# Side-chain choices for a minibinder against lumazine synthase

A charged protein surface is already well served by water. A binder has to displace some of that water and offer something comparable to the charged side chains and backbone groups it covers, while also fitting any nonpolar patches among them. That was the problem posed by a site on 6,7-dimethyl-8-ribityllumazine synthase from Porphyromonas gingivalis, an enzyme of riboflavin biosynthesis.

Target sequence: MATAYHNLSDYDYESVPCGKDLRIGIAVAEWNHNITEPLMKGAIDTLLEHGVSADNIIVQHVPGTFELTYASAYLAEQHEVDAVIAIGCVVRGDTPHFDYICQGVTQGITQLNVDGFVPVIFGVLTTETMLQAEERAGGKHGNKGTEAAVTALKMAGLERI

Starting design, a helical minibinder of 81 residues: MSDREILEDVLSSAQALKAAAIGAGVSQRLVNFAGQVIDKSREFLREGASSQEVARLRRHYLRVRRQVLREMAQLRAAAAQ

Structure prediction before any mutation:
Amino acid sequence: MATAYHNLSDYDYESVPCGKDLRIGIAVAEWNHNITEPLMKGAIDTLLEHGVSADNIIVQHVPGTFELTYASAYLAEQHEVDAVIAIGCVVRGDTPHFDYICQGVTQGITQLNVDGFVPVIFGVLTTETMLQAEERAGGKHGNKGTEAAVTALKMAGLERI
Amino acid sequence: MSDREILEDVLSSAQALKAAAIGAGVSQRLVNFAGQVIDKSREFLREGASSQEVARLRRHYLRVRRQVLREMAQLRAAAAQ
Repeated sequence: MATAYHNLSDYDYESVPCGKDLRIGIAVAEWNHNITEPLMKGAIDTLLEHGVSADNIIVQHVPGTFELTYASAYLAEQHEVDAVIAIGCVVRGDTPHFDYICQGVTQGITQLNVDGFVPVIFGVLTTETMLQAEERAGGKHGNKGTEAAVTALKMAGLERI
Repeated sequence: MSDREILEDVLSSAQALKAAAIGAGVSQRLVNFAGQVIDKSREFLREGASSQEVARLRRHYLRVRRQVLREMAQLRAAAAQ
């Protein structure tokens, strides 16, 4: 997570591998769509900028952040992707289960990465306020989706070493 | 290797992998994934595919193979107890 002085969209362009031959899955939660849609747009725009063909970006919408684990596994197994970006937003106060949802999605995505089928990138905002989420979904702190896409491109390249 | 030679190798290997997975009692989910690789290989051989599609299918096959082999090792270890 970026500090107040970091911008999530500020990255070393030259360090990012070319995505020309890659297929990327994006699992995106509908809950808090005013945040997750800009996150997804930031991710897609970044993938396109780095050479991923639009036909090789596979998007699956799910109802909420908890369902991201299932969708990420599905994309990995059914769509021949080289990495998955899981995009969600959990704001404290949305439900009394904030901690449980955050822990659950973190544990689920961690397990997918331990299983090692393909890298699964944690593009989930977990914030105390909606304003904090807005600031990281294209606001003054940049876009977490951009950061997640850069991470996905780098992680997909690890298989080539 | 040519793209056709790659596809023929993937197809043959996936067929052998699927048979081995079934015999070892590997989960139906992974058996089905091997089957999907077989089906896609046949489709590409029949209808043609780009070099990118061939390379992508081969990468996917290798990931499926890795998971099948890991589960076979786990089943073998459990049977030795």

Every structure and binding outcome here was predicted by computer rather than measured.

The site mixed acidic target residues, including D21, E77, E80 and D82, with the basic R23 and R160 and a loop carrying the aromatic F117. The binder met it with its second and third helices. Each candidate carried one substitution and was compared with the baseline, meaning the best design up to that point.

## Q52Y

The Q52Y candidate was predicted to bind less strongly than the starting design. Q52, on the binder's third helix, had made a hydrogen bond to target D21. With tyrosine there, the binder could not be placed reliably on the target, so there were no new contacts to interpret.

Tyrosine can also donate a hydrogen bond, but it does so from the far end of a rigid ring, which may have been a poor fit for the space that flexible glutamine occupied. Q52 stayed.

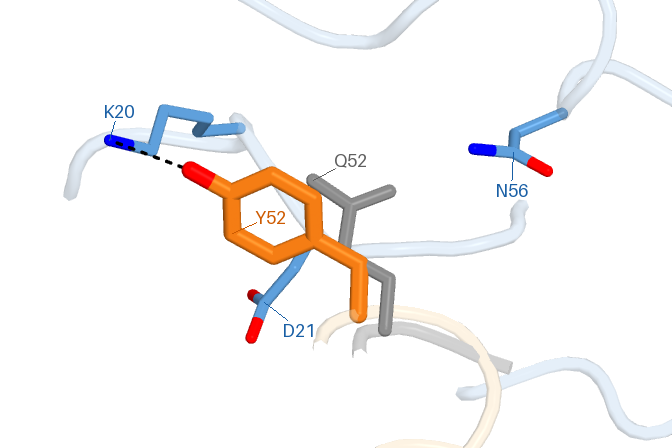
Q52Y near target K20, D21 and N56, with the old side chain in gray, the new one in orange and target residues in blue. These views use one predicted model apiece and draw its polar contacts as dashes; the discussion ignores those that don't recur across predictions.

## R63F

With R63F, the modelled interaction with the target was disfavoured. R63, on the third helix, had used its whole length, forming salt bridges with target D82 and E159, hydrogen bonding to the backbone of V81 and resting against F117 and V118.

The phenylalanine candidate gave no dependable binding arrangement. A ring might suit the nonpolar neighbours, but it can neither pair with an acid nor donate a hydrogen bond to the backbone, which probably explained the decline. The baseline was unchanged.

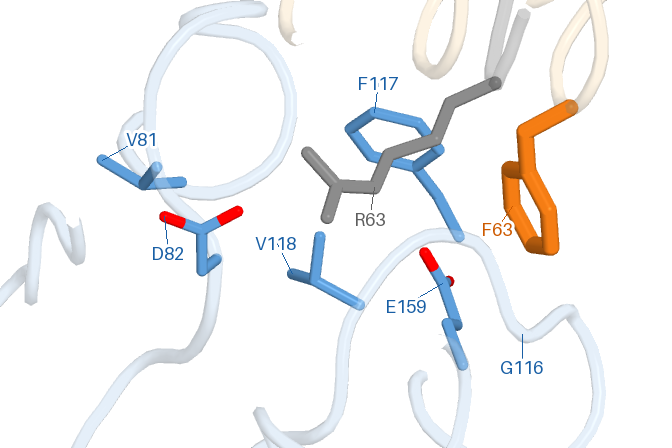
R63F with target V81, D82, G116, F117, V118 and E159.

## R29Y

Judged against the baseline, R29Y conferred greatly diminished binding in the prediction. R29, on the binder's second helix, had formed a salt bridge with target E77, and after the substitution the binder's position on the target became uncertain.

Tyrosine brings no positive charge to offset that glutamate, so the lost pairing was a likely cause, although the ring's bulk could also have contributed. R29 was retained.

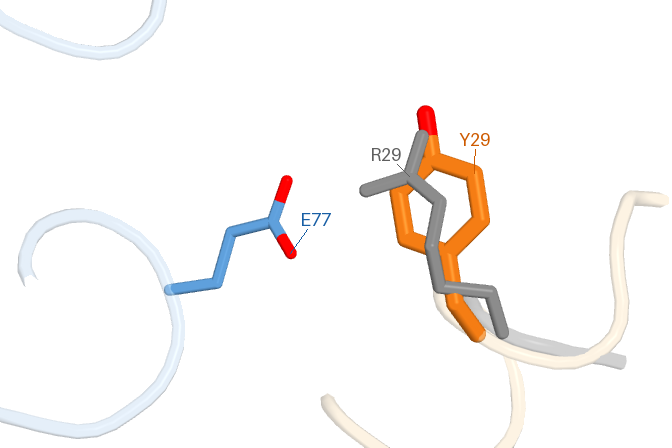
R29Y and target E77, with the candidate superimposed on the earlier design's pose.

## F33L

Summed up briefly, the prediction for F33L was much better. Binder F33, on the second helix, had lain against target E77, and leucine did the same. Elsewhere, a close approach between the positive charges of binder R59 and target R160 disappeared.

The smaller, branched side chain may have let the helix settle more comfortably, but the nearly unchanged contacts did not clearly explain so large a gain. F33L was carried forward as the new baseline.

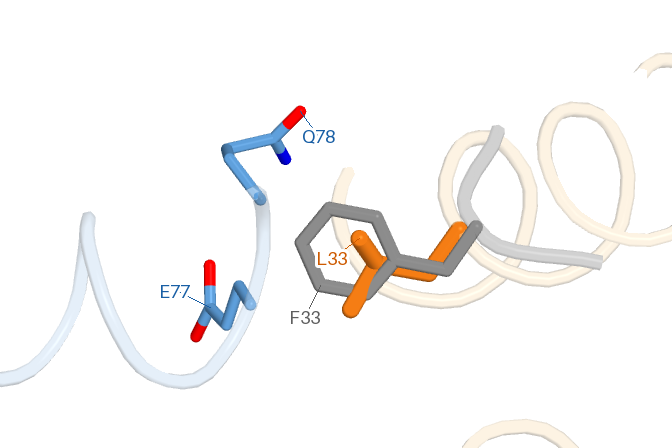
F33L beside target E77 and Q78.

## K40R

The K40R candidate was expected to bind more strongly than the F33L baseline. K40, on the binder's second helix, already had a salt bridge with target E80, and arginine preserved it.

Since the charge and the partner were the same, the benefit probably came from geometry. Arginine reaches a little farther than lysine, and its flat guanidinium group can meet a carboxylate edge to edge. K40R joined F33L in the baseline.

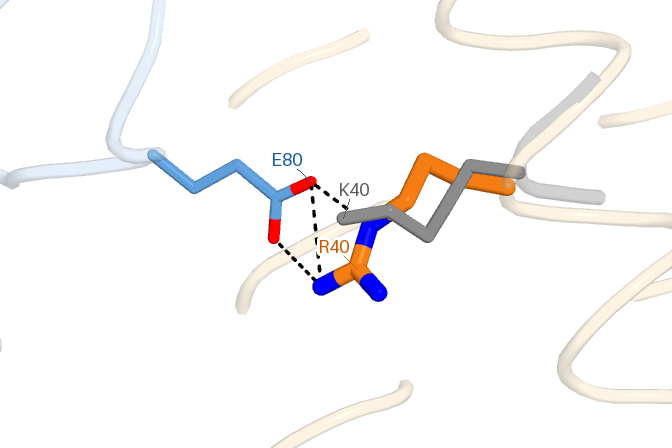
K40R beside target E80.

## Q67F

Under Q67F, the computed interaction was essentially unaffected. Q67, on the binder's third helix, had hydrogen bonded to the backbone of target D115 while leaning on F117. Phenylalanine gave up the hydrogen bond and spread across target D115, G116 and F117.

This looked like an even exchange of a polar contact for broader packing on the loop. The baseline kept Q67.

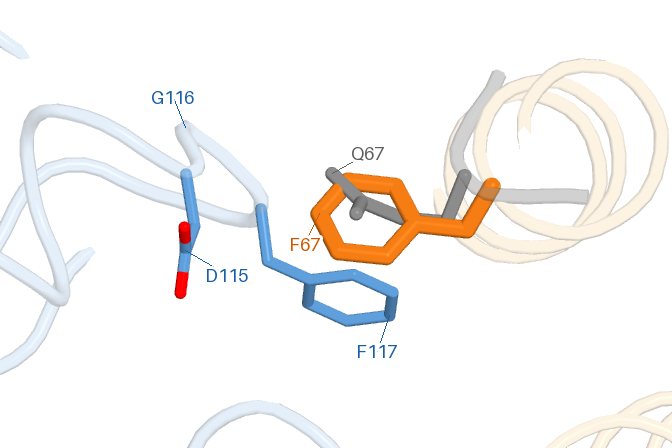
Q67F with target D115, G116 and F117.

## R59Y

Compared with the baseline, R59Y sharply reduced predicted binding. From the third helix, R59 had made a hydrogen bond to the backbone of target D21 and a salt bridge with D82. Tyrosine made neither and lay against target R160 instead.

The binder also shifted, so that its R56 lost a hydrogen bond to target N56 and its R66 lost one to the backbone of target F117. These wider losses suggested that R59 helped hold the whole helix in register. The substitution was dropped.

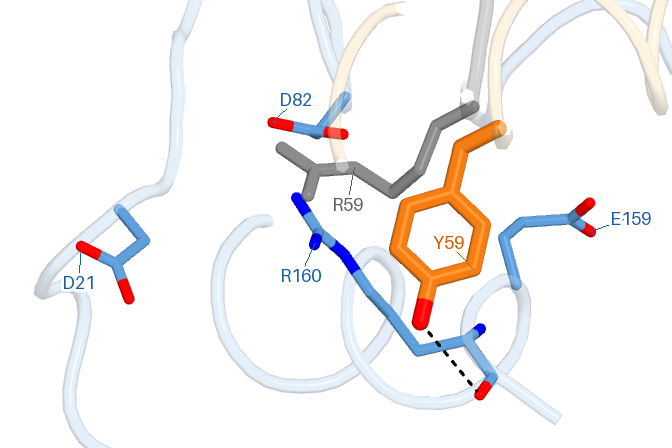
R59Y with target D21, D82, E159 and R160.

## R63W

The short verdict on R63W was much worse predicted binding. In this baseline, binder R63 paired with target D82, hydrogen bonded to the V81 backbone and nestled against F117 and V118. The tryptophan candidate yielded no trustworthy placement.

Tryptophan has a hydrogen bond donor, but it is bulky and uncharged. Taken with R63F, the result suggested that aromatic surface could not replace arginine's slender shape and charged tip here. R63 remained.

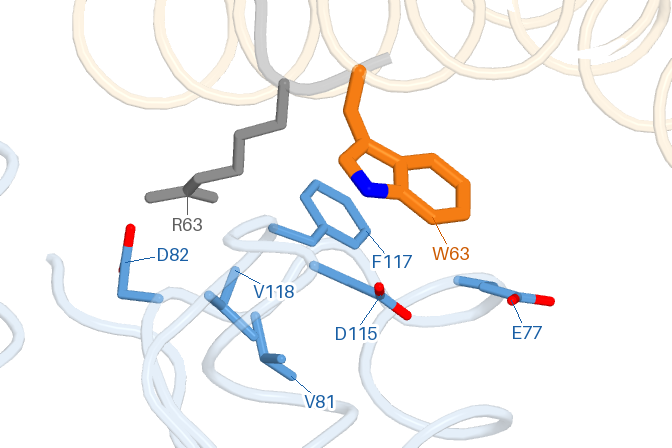
R63W with target E77, V81, D82, D115, F117 and V118.

## V31I

The V31I candidate was predicted to bind about as strongly as the baseline. Position 31 lay on the binder's second helix, but neither valine nor isoleucine kept any consistent contact with the target.

Adding a carbon to a branched, nonpolar side chain outside the contact surface apparently changed little. V31 was kept.

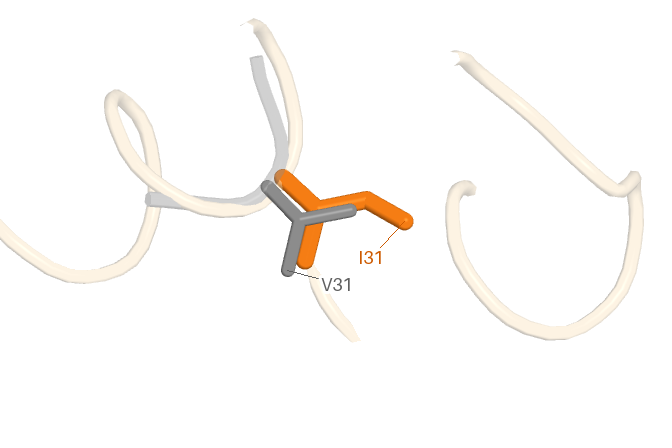
V31I, with no target residue near enough to be drawn.

## F44R

With F44R, the modelled interaction with the target was favoured. F44, on the binder's second helix, had no lasting target contact, whereas arginine reached target E80 and formed a salt bridge. Binder R40 also gained a hydrogen bond to the backbone of target Q78, and binder R56 gained a salt bridge with target E80.

The improvement plausibly came from turning an unengaged position into part of a positive cluster around that glutamate. F44R entered the baseline alongside F33L and K40R.

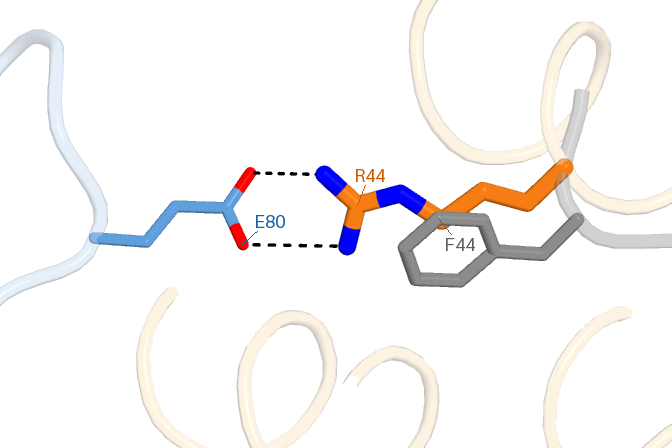
F44R beside target E80.

## Q36V

Set against the new baseline, Q36V made no appreciable change to predicted binding. Q36, on the binder's second helix, had hydrogen bonded to target Q78, while the shorter valine had no persistent partner on the target.

A hydrogen bond between flexible polar side chains often brings little net benefit, because water can satisfy them too, and that may have been the case here. Q36 stayed.

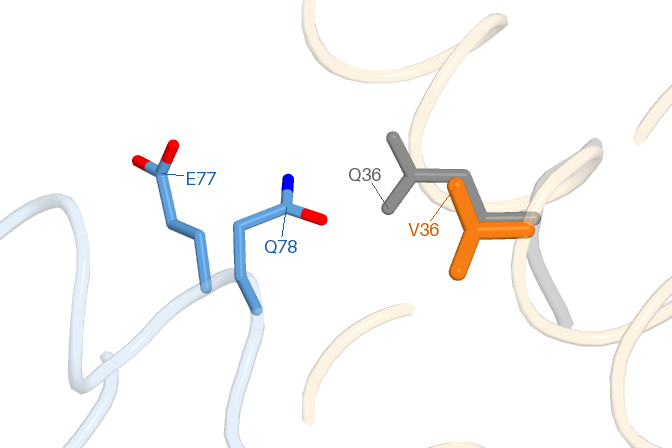
Q36V near target E77 and Q78.

## R59E

In a word, the prediction for R59E was worse. Glutamate lost the arginine's hydrogen bond to the target D21 backbone and its salt bridge with D82, and found no stable contact of its own. The bond from binder R40 to the target Q78 backbone also went, as did the salt bridge from binder R56 to target E80.

A negative side chain was probably unwelcome beside these aspartates. Yet uncharged tyrosine had also hurt, so the shared explanation seemed to be the loss of arginine's interactions. The baseline kept R59.

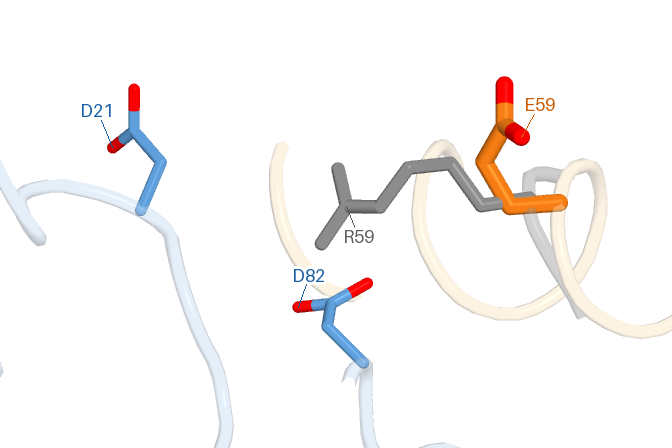
R59E with target D21 and D82.

## L57H

The L57H candidate was expected to bind about as well as the baseline. L57, on the binder's third helix, had only grazed target E80. Histidine formed a hydrogen bond to that glutamate, while binder R56 lost its salbridge-forming contact with it.

With binder R40 and R44 already attending to target E80, another polar partner may have had little to add. L57 was retained.

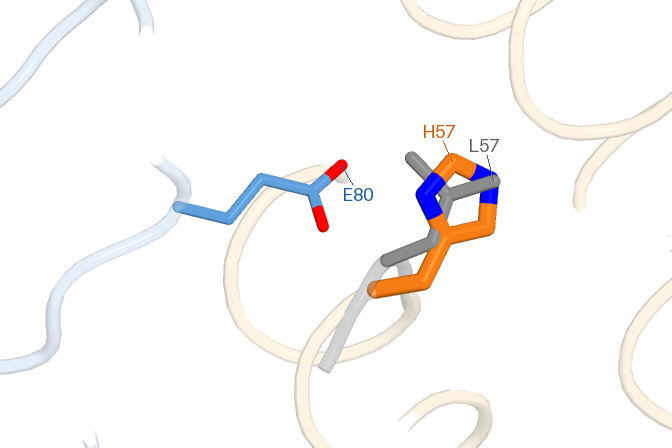
L57H beside target E80.

## V10I

Under V10I, the predicted interaction was largely unaffected. Position 10 sat on the binder's first helix, and neither side chain there engaged the target consistently.

The salt bridge between binder R56 and target E80 again disappeared without an evident penalty, which suggested that it was a marginal contact. V10I was not carried forward.

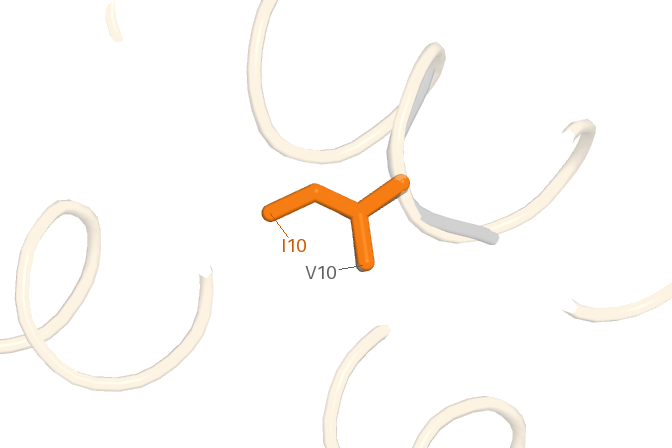
V10I, with no target residue close enough to appear.

## Q52E

Judged against the baseline, Q52E left computed binding about the same. Binder Q52 had hydrogen bonded to target D21, and glutamate bonded to target N56 instead.

A charged glutamate cannot donate a hydrogen bond to aspartate, but it can accept one from asparagine. Its similar size and this change of partner may explain why it was tolerated where tyrosine was not. Q52 stayed.

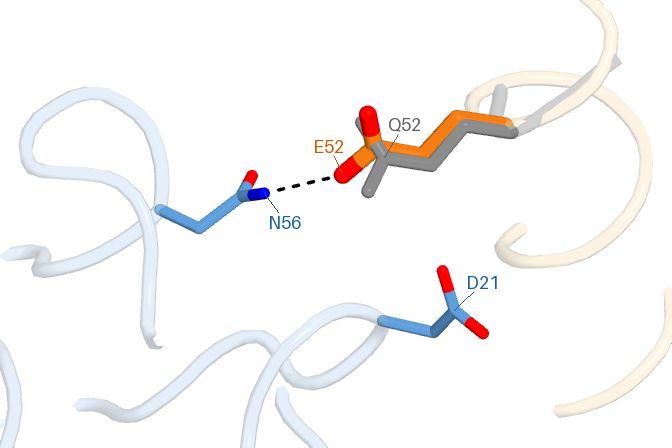
Q52E near target D21 and N56.

## The final design: F33L, K40R and F44R

The best design overall combined F33L, K40R and F44R, all on the second helix. It was predicted to bind far better than the starting design, and its interface was modelled with confidence.

Final sequence: MSDREILEDVLSSAQALKAAAIGAGVSQRLVNLAGQVIDRSRERLREGASSQEVARLRRHYLRVRRQVLREMAQLRAAAAQ

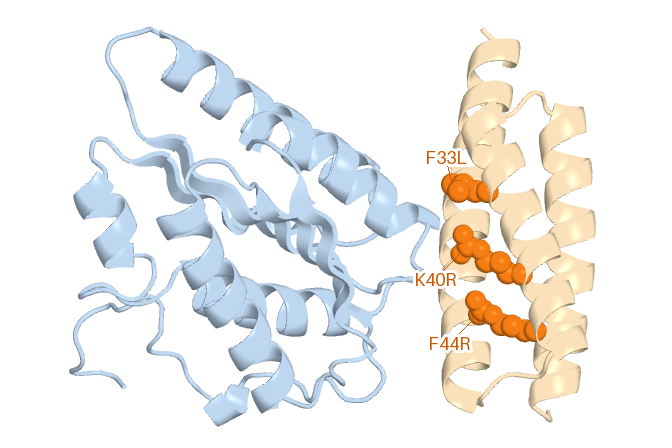
The whole final complex, with the target in pale blue, the binder in pale orange and the side chains changed by F33L, K40R and F44R as orange spheres.

## What this target wants from a binder

The predictions favoured arginines facing the target's acids: binder R29 at E77, R40 and R44 at E80, and R59 and R63 at D82. Binder R40, R59 and R63 also bonded to the target backbone, a job well suited to a long side chain tipped with hydrogen bond donors. At binder position 33, leucine was strongly preferred to phenylalanine for packing against target E77.

Binder H60, R63, V64 and Q67 covered target F117, while R66, Q67 and R70 bonded to the backbone of that target loop. Of these binder positions, only 63 and 67 were varied, and 67 accepted either glutamine or phenylalanine. The substitutions tried at binder positions 10, 31, 36 and 57 made little predicted difference, and position 52 suited glutamine or glutamate.

The predictions argued against aromatic rings in place of the binder's arginines at 29, 59 and 63, against a reversed charge at 59, and against tyrosine at 52. They favoured keeping those charged anchors, packing compactly at 33 and adding arginine where it could reach target E80.